Leucine side chains, a glycine loop with little but backbone to offer, several arginines and a chain-ending aspartate all shared one site on the target, a putative Fis-like DNA-binding protein from Xanthomonadales. Such a surface poses a mixed chemical problem, since covering it displaces water from greasy and polar groups alike. The binder here was a nanobody (VHH). All structures and binding outcomes below came from computation, and none was measured.

Target sequence: MSAASAKPSTATSDCGDNALAQCVTQLVRRYLRDLDGNAADAELHDLVMRSAEAPLLREVLAWHGGNQSRAAATLGINRATLRKKLGQHGLD

Starting nanobody: DVQLVESGGGLVQAGGSLRLSCAASGFTFSLHWMYWGRQAPGKGREWVSFITGKGNFTAYASSVKGRFTISRDNAKNTLYLQMNNLKPEDTALYYCAKDDDDSEGGSLSWGQGTQVTVSS

This is the structural model for those sequences.
């Protein structure tokens, strides 16, 4: 794992959906199948976004040694927004 | 008045272990991310590790990963760094720090440091 990035034009992005998209697709299909006529609690969007967002935040923060300003810049959000998201994910 | 007081440094042979402590006062310890940094002679300060306020996420610089462990005791307002398998290149002044929630620039408040010297 010494090479920087292997994501461009490797196994995950040749001619199909990227790996993230495939994981979300399968997650959503399973959720809808398991719902099976029960009333949805209208939380699917939040469930999916929280599931992806937490590891995103952790990895970018670790990359920057916990520097929240630099992490926010890498994420393309302002620091106040990052701090709100950290609270939402229990990373406060 | 924020105070961060590091202790536990000393002289140790390569391969040895030390445990650093940082006593914190003057702020609500459990609400702040805490950091360890170090500064070797003639070099700038570098981050070593951080831990979230709740202690549920930790991260390490690549040079210390697998050898150092950060932890905190929120009941005692104390931050720790367990350092195992120490190497001469770990010789540095070690500082603890807290985040400054008031700053949009992401600045840290640093302690005075405790010296760690690893002899070969």
């Amino acid at each position: 794992m010494s090479a920087a990035s292997a994501k461009p034009s490797t196994a995950t992005s040749d001619c199909g959906d990227n790996a993230l998209a495939q994981c979300v697709t399968q997650l959503v299909r399973r959720y809808l199948r398991d719902l099976d006529g029960n009333a949805a609690d209208a939380e699917l969007h939040d469930l999916v976004m929280r599931s992806a967002e937490a590891p995103l935040l952790r990895e970018v923060l670790a990359w920057h040694g916990g520097n929240q300003s630099r992490a926010a810049a890498t994420l393309g959000i302002n620091r106040a927004t990052l701090r709100k998201k950290l609270g939402q994910h229990g990373l406060d | 008045d924020v105070q961060l007081v590091e202790s536990g440094g000393g002289l140790v042979q390569a391969g040895g272990s030390l445990r650093l402590s940082c006593a914190a006062s003057g702020f609500t310890f459990s609400l702040h991310w805490m950091y360890w940094g170090r500064q070797a002679p003639g070099k700038g300060r570098e981050w070593v590790s951080f831990i979230t306020g709740k202690g549920n996420f930790t991260a390490y610089a690549s040079s210390v990963k697998g050898r150092f462990t950060i932890s905190r005791d929120n009941a005692k307002n104390t931050l720790y760094l367990q350092m195992n398998n120490l190497k001469p290149e770990d010789t540095a002044l070690y500082y603890c720090a807290k985040d400054d929630d008031d700053s949009e620039g992401g600045s840290l408040s640093w302690g005075q440091g405790t010296q760690v010297t690893v002899s070969s």

Residues are numbered sequentially along each chain, not by an antibody scheme. Each mutant carried one swap in the nanobody and was compared with the reference, meaning the best design up to that point.

## Mutant 1: W33L

In the starting nanobody, W33 of CDR1 lay against the target's L61 and L86 and hydrogen-bonded to the backbone of its L91. The W33L mutant, set against the reference, was predicted to be a far weaker binder. It had no reliably modelled position on the target. Leucine is hydrophobic too, but it lacks tryptophan's broad ring and NH donor, and probably left the patch poorly covered.

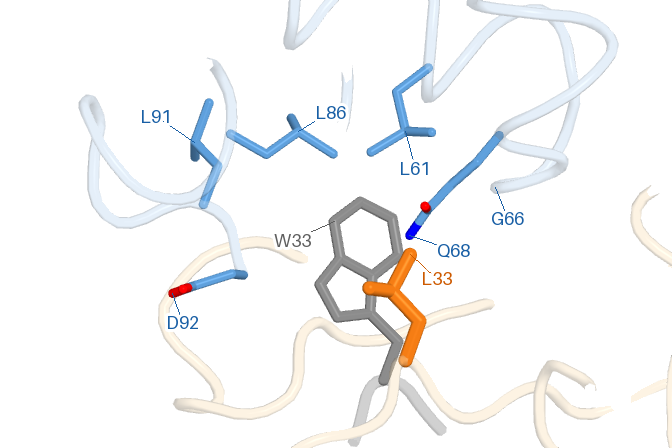
W33L near target L61, G66, Q68, L86, L91 and D92, with the old side chain gray, the new one orange and target residues blue. These views use one predicted model apiece and draw its polar contacts as dashes; the text goes by what most predictions agree on, which may be fewer bonds.

## Mutant 2: E104D

E104D shortened an acidic CDR3 side chain that only grazed the target's S69 and R79. The predicted outcome for engagement of the target was essentially no change, so the reference stood. D104 made no consistent contact, while the nanobody's W33 gained packing against target G66. The swap preserved the charge, and glutamate's extra reach apparently mattered little.

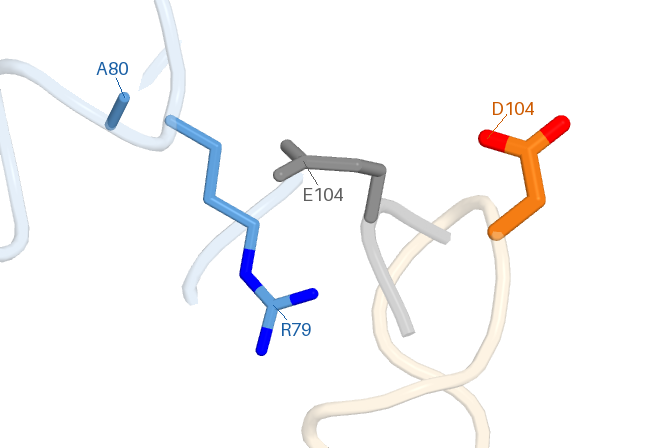
E104D with target R79 and A80.

## Mutant 3: G53N

G53N added a side chain to a CDR2 glycine whose backbone hydrogen-bonded to that of target D92. For this swap, computed binding was higher, and the mutant became the reference.

N53 itself only brushed D92, but its surroundings shifted. The nanobody's T52 left target L91 to pack against D92 and bond to its backbone. Nanobody W33 gained contact with target Q68 and lost its bond to L91, while nanobody F50 lost contact with target A62. The benefit may have come from this resettling more than from the new amide.

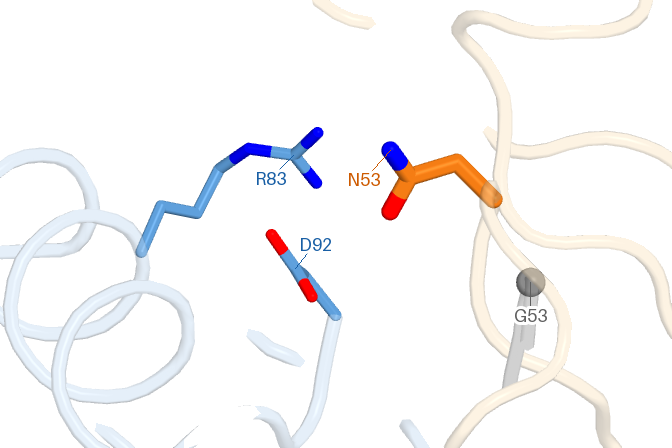
G53N with target R83 and D92.

## Mutant 4: Y35Q

Y35 in CDR1 rested on target G66 and hydrogen-bonded to its backbone. The computed call for Y35Q was greatly weakened binding relative to the reference. No trustworthy bound arrangement emerged. Glutamine can form hydrogen bonds, but it probably could not replace a rigid ring that both covered the glycine and held a hydroxyl in place.

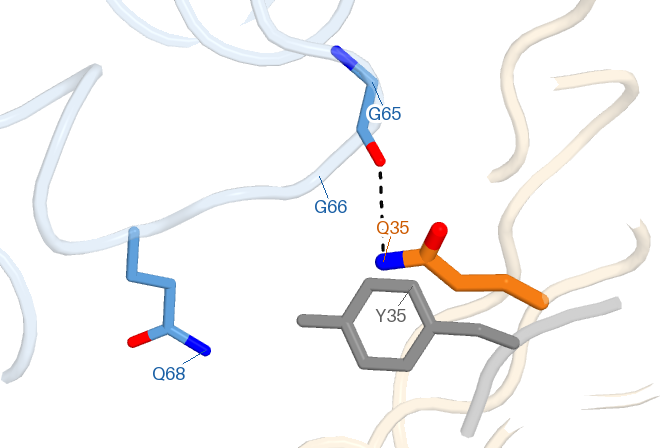
Y35Q beside target G65, G66 and Q68.

## Mutant 5: F57A

F57A removed a CDR2 ring that lay against the target's R58, L61 and L91. Set against the reference, this mutant was modelled as a much weaker binder, and its placement was uncertain. A methyl group presumably could not bridge the leucines and the arginine as the phenyl ring had.

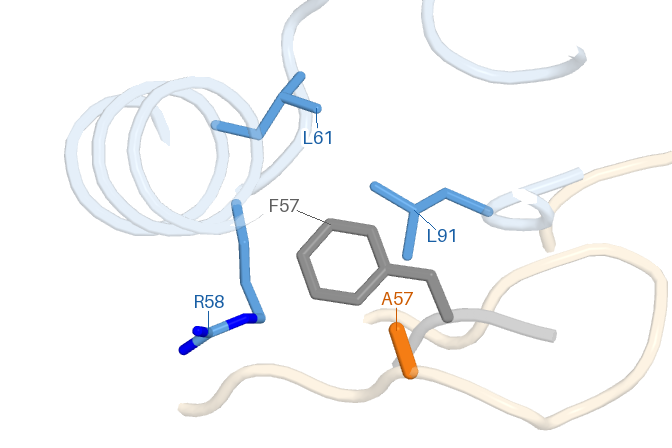
F57A among target R58, L61 and L91.

## Mutant 6: E104D

E104D recurred, now alongside G53N, in a reference whose E104 only skimmed target S69. The expected effect on engagement was about nil, and the swap was not kept. The backbone of D104 hydrogen-bonded to target S69, a reminder that an added bond need not bring a net gain, perhaps because it replaces one with water.

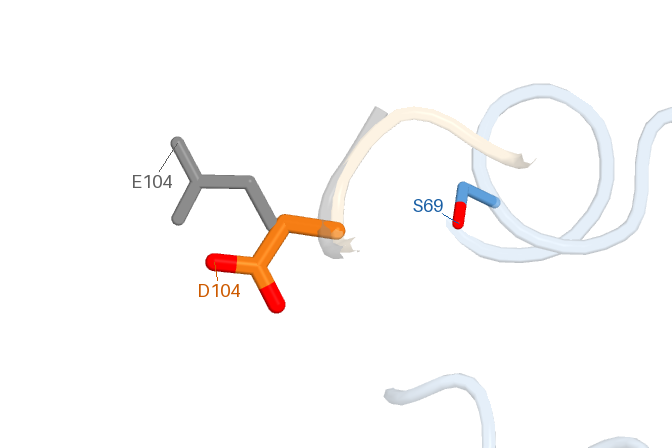
E104D next to target S69.

## Mutant 7: F50W

F50 in CDR2 covered the target's L61, G65 and G66, and F50W enlarged its ring. For this swap, predicted binding was far lower. The complex could not be modelled with confidence. One plausible reading is that the target's glycine loop, having no side chains to move aside, left little room for an indole.

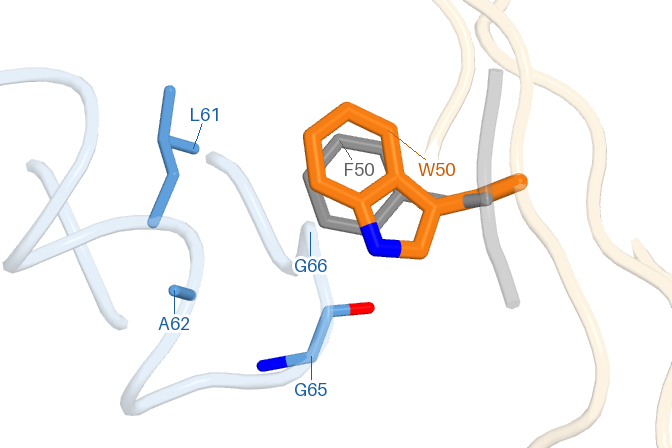
F50W with target L61, A62, G65 and G66.

## Mutant 8: K54R

K54 in CDR2 leaned on target D92 and formed a salt bridge with it. For K54R, the modelled binding call was about unchanged, and the reference kept its lysine. Arginine reproduced both the packing and the salt bridge, suggesting that either positive side chain could serve.

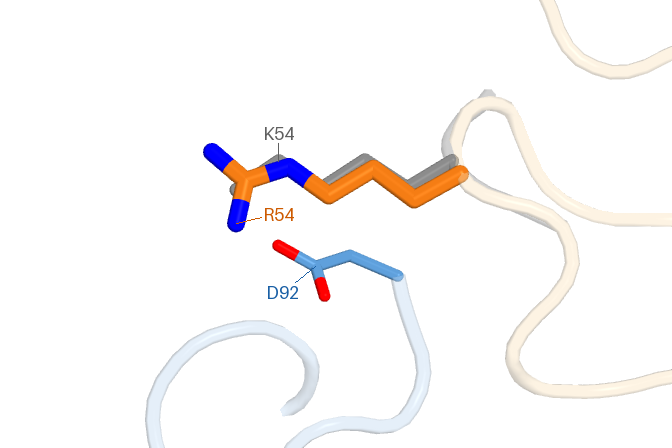
K54R beside target D92.

## Mutant 9: E104R

E104R reversed the charge of the CDR3 glutamate that lightly touched target S69. Compared with the reference, the mutant was a far weaker predicted binder.

R104 made glancing contact with target R79. Elsewhere, nanobody N56 lost its hydrogen bonds to the backbone of target D92, and the backbone of nanobody D101 lost its bond to target R79. Since aspartate had been tolerated here, the likely trouble was a long, positive side chain near the target's arginine. Even a position with little contact can restrict what fits.

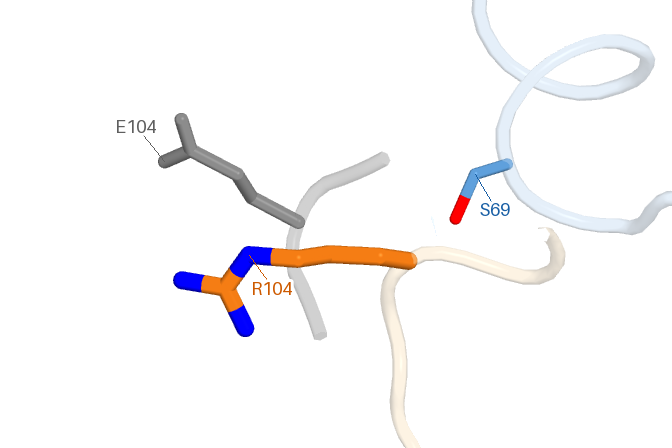
E104R near target S69.

## Mutant 10: F50L

F50L put a smaller, branched side chain in place of the ring over target L61, G65 and G66. The computed outcome for engagement was a large loss. No dependable binding geometry was found. With tryptophan also disfavored, the position seemed to need a particular shape as well as hydrophobicity.

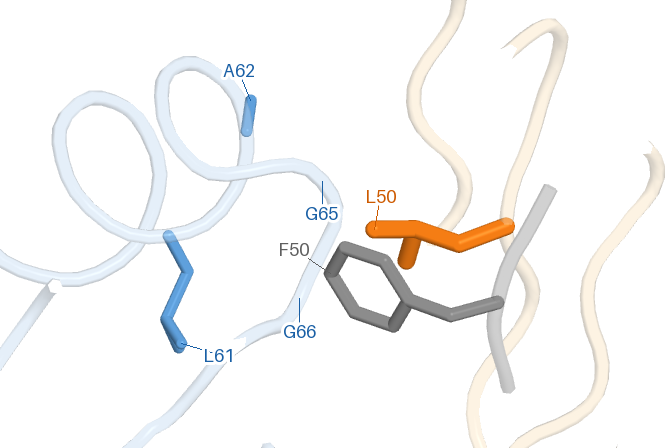
F50L facing target L61, A62, G65 and G66.

## Mutant 11: F50T

F50T replaced the same ring, packed against target L61, G65 and G66, with a short, polar side chain. Modelled binding was much lower, and the nanobody had no convincing place on the target. Threonine probably fell short of the surface that phenylalanine had spanned.

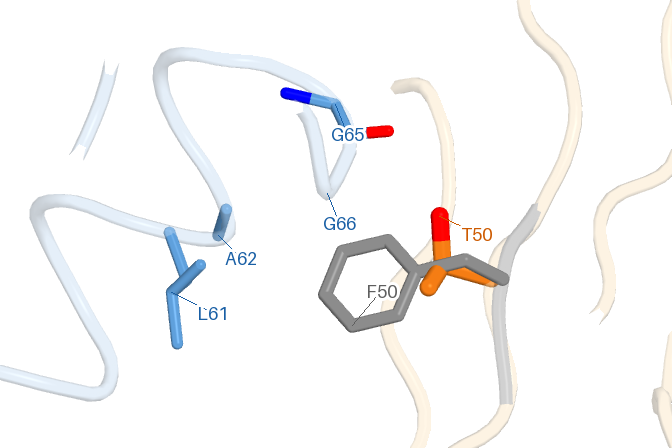
F50T laid onto the earlier design's pose, with target L61, A62, G65 and G66.

## Mutant 12: W33V

In the current reference, nanobody W33 packed against the target's L61, Q68 and L86. The W33V mutant was predicted to be a far weaker binder, with no well-defined bound position. Tryptophan's hydrogen bond to target L91 was already absent from this reference, so lost ring surface was the simplest explanation for both valine and leucine.

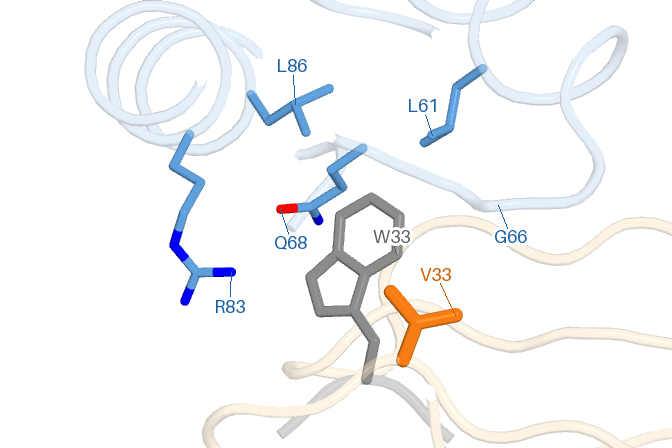
W33V among target L61, G66, Q68, R83 and L86.

## Mutant 13: D99N

D99 in CDR3 hydrogen-bonded to target Q68 and formed a salt bridge with target R83. D99N removed the charge while keeping nearly the same shape. Its predicted outcome for engagement was a loss.

N99 had no salt bridge and only grazed Q68. Nanobody W33 also lost contact with Q68, and nanobody T52 let go of target D92. New packing of the nanobody's F50 on target A62 and its N53 on D92 evidently did not compensate. So close a match in size pointed to the negative charge as the useful feature.

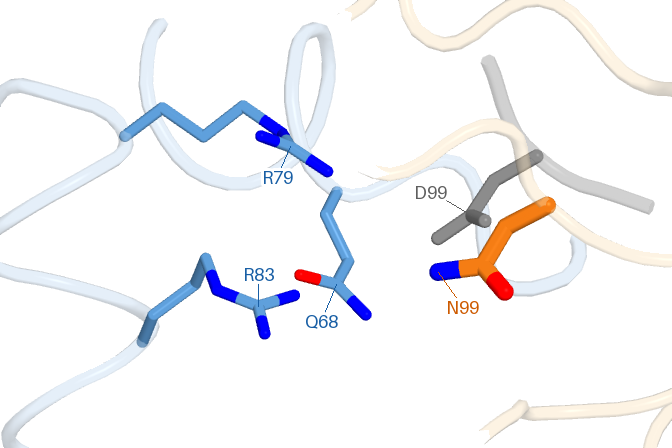
D99N with target Q68, R79 and R83.

## Mutant 14: G105D

G105D placed an acid at a CDR3 glycine in faint contact with the target's N67 and S69. For this swap, predicted binding was higher, and it joined G53N in the reference. D105 touched the same residues just as lightly, so the contacts did not explain the gain. A less flexible loop, or longer-range attraction to the target's arginines, may have contributed.

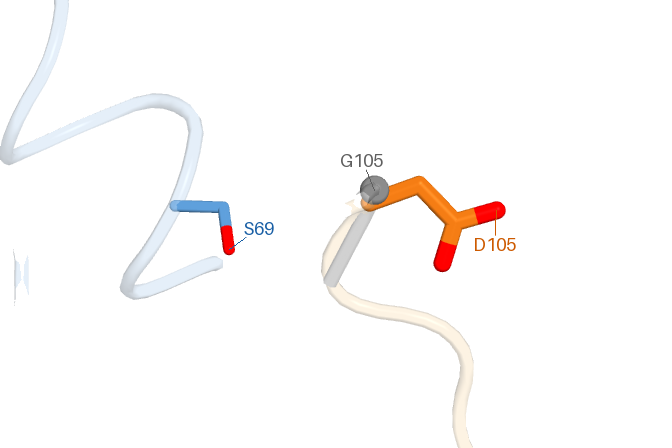
G105D next to target S69.

## Mutant 15: S103W

S103 in CDR3 hydrogen-bonded through its backbone to target R79. The computed call for S103W was weakened binding relative to the reference. The backbone bond survived, leaving no clear cause among the contacts. A bulky ring may simply have been awkward in this small, polar residue's place.

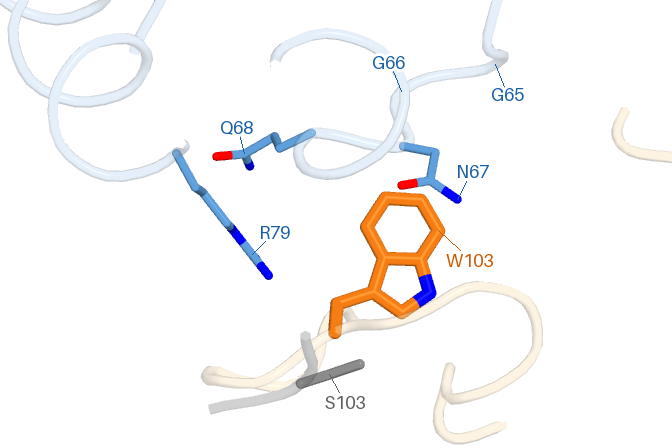
S103W with target G65, G66, N67, Q68 and R79.

## Mutant 16: F57Q

F57Q exchanged the ring against target R58, L61 and L91 for a flexible amide. Set against the reference, the mutant was expected to be a much weaker binder. Its position on the target was unresolved. Glutamine reaches further than alanine, yet both fared badly, suggesting that this patch called for a broad nonpolar face.

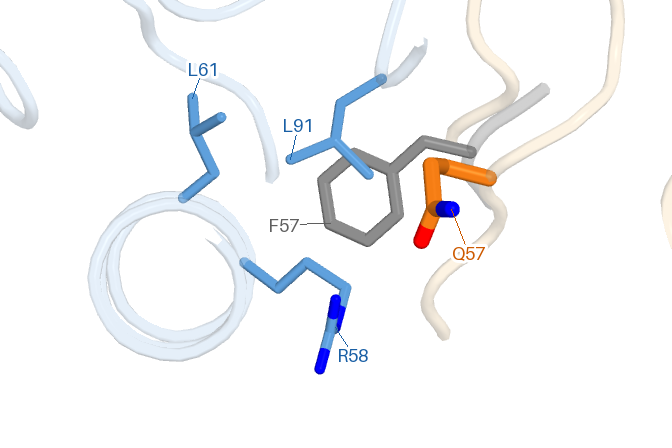
F57Q beside target R58, L61 and L91.

## Mutant 17: N56G

N56 in CDR2 used both its backbone and its side chain to hydrogen-bond with the backbone of target D92. N56G removed that side chain. The modelled outcome for engagement was an improvement, and the swap was carried forward with G53N and G105D.

G56 kept the bond between the backbones, and nanobody T52 gained one to the backbone of target L91. Glycine allows backbone angles that strain other residues, which may have let CDR2 fit more comfortably around the end of the target chain.

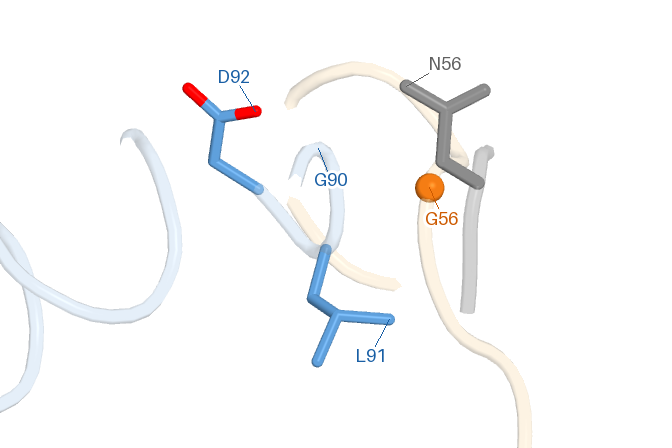
N56G near target G90, L91 and D92.

## Mutant 18: F50L

F50L was repeated on the updated reference, where F50 still lay over target L61, G65 and G66. Computed binding was far lower. This time the contacts could be read: L50 stayed against the glycines but no longer packed on L61. That supported the idea that phenylalanine suited the position by spanning both the target's loop and its neighboring helix.

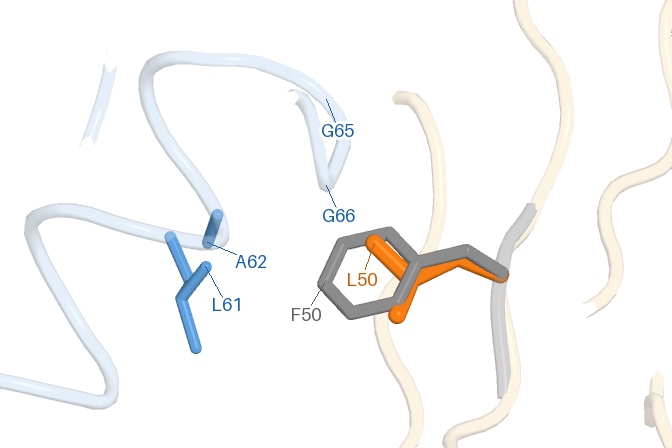
F50L with target L61, A62, G65 and G66.

## The resulting design and what the predictions favored

The best design was mutant 17, carrying G53N, N56G and G105D. It was predicted to bind far better than the start, with moderate confidence in its modelled interface.

Final nanobody: DVQLVESGGGLVQAGGSLRLSCAASGFTFSLHWMYWGRQAPGKGREWVSFITNKGGFTAYASSVKGRFTISRDNAKNTLYLQMNNLKPEDTALYYCAKDDDDSEDGSLSWGQGTQVTVSS

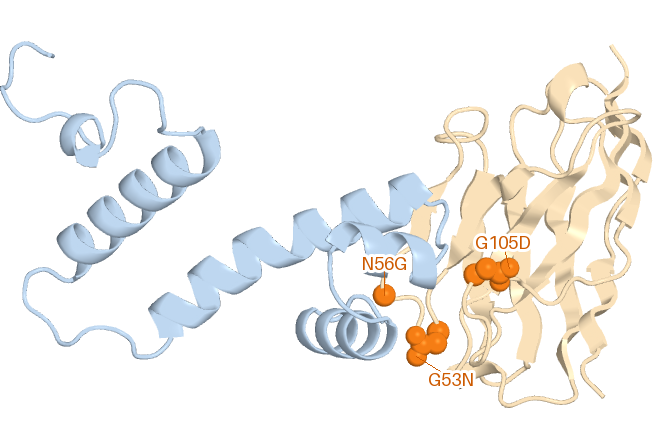
The whole final complex, with the target pale blue, the nanobody pale orange and side chains that differ from the start as orange spheres.

The predictions favored an aromatic core on the nanobody. Its W33 covered target L61, G66, Q68 and L86, its Y35 bonded to the backbone of target G66, its F50 spanned target L61 and the glycine loop, and its F57 met target R58, L61 and L91. Every smaller or more polar replacement tried at these positions carried a large predicted cost, as did the larger ring at 50. The nanobody's W47 and A59 also made contact but were never varied.

The predicted gains came around that core. In CDR2, asparagine at 53 and glycine at 56 were favored, apparently for the way they settled the loop against target L91 and D92, while lysine or arginine at 54 paired with D92. In CDR3, the predictions favored acids: D99 and D101 formed salt bridges in the target's R79 and R83 patch, either acid served at 104, and aspartate outdid glycine at 105. The changes to avoid in that loop were neutralizing D99, putting tryptophan at 103 and, above all, placing arginine at 104.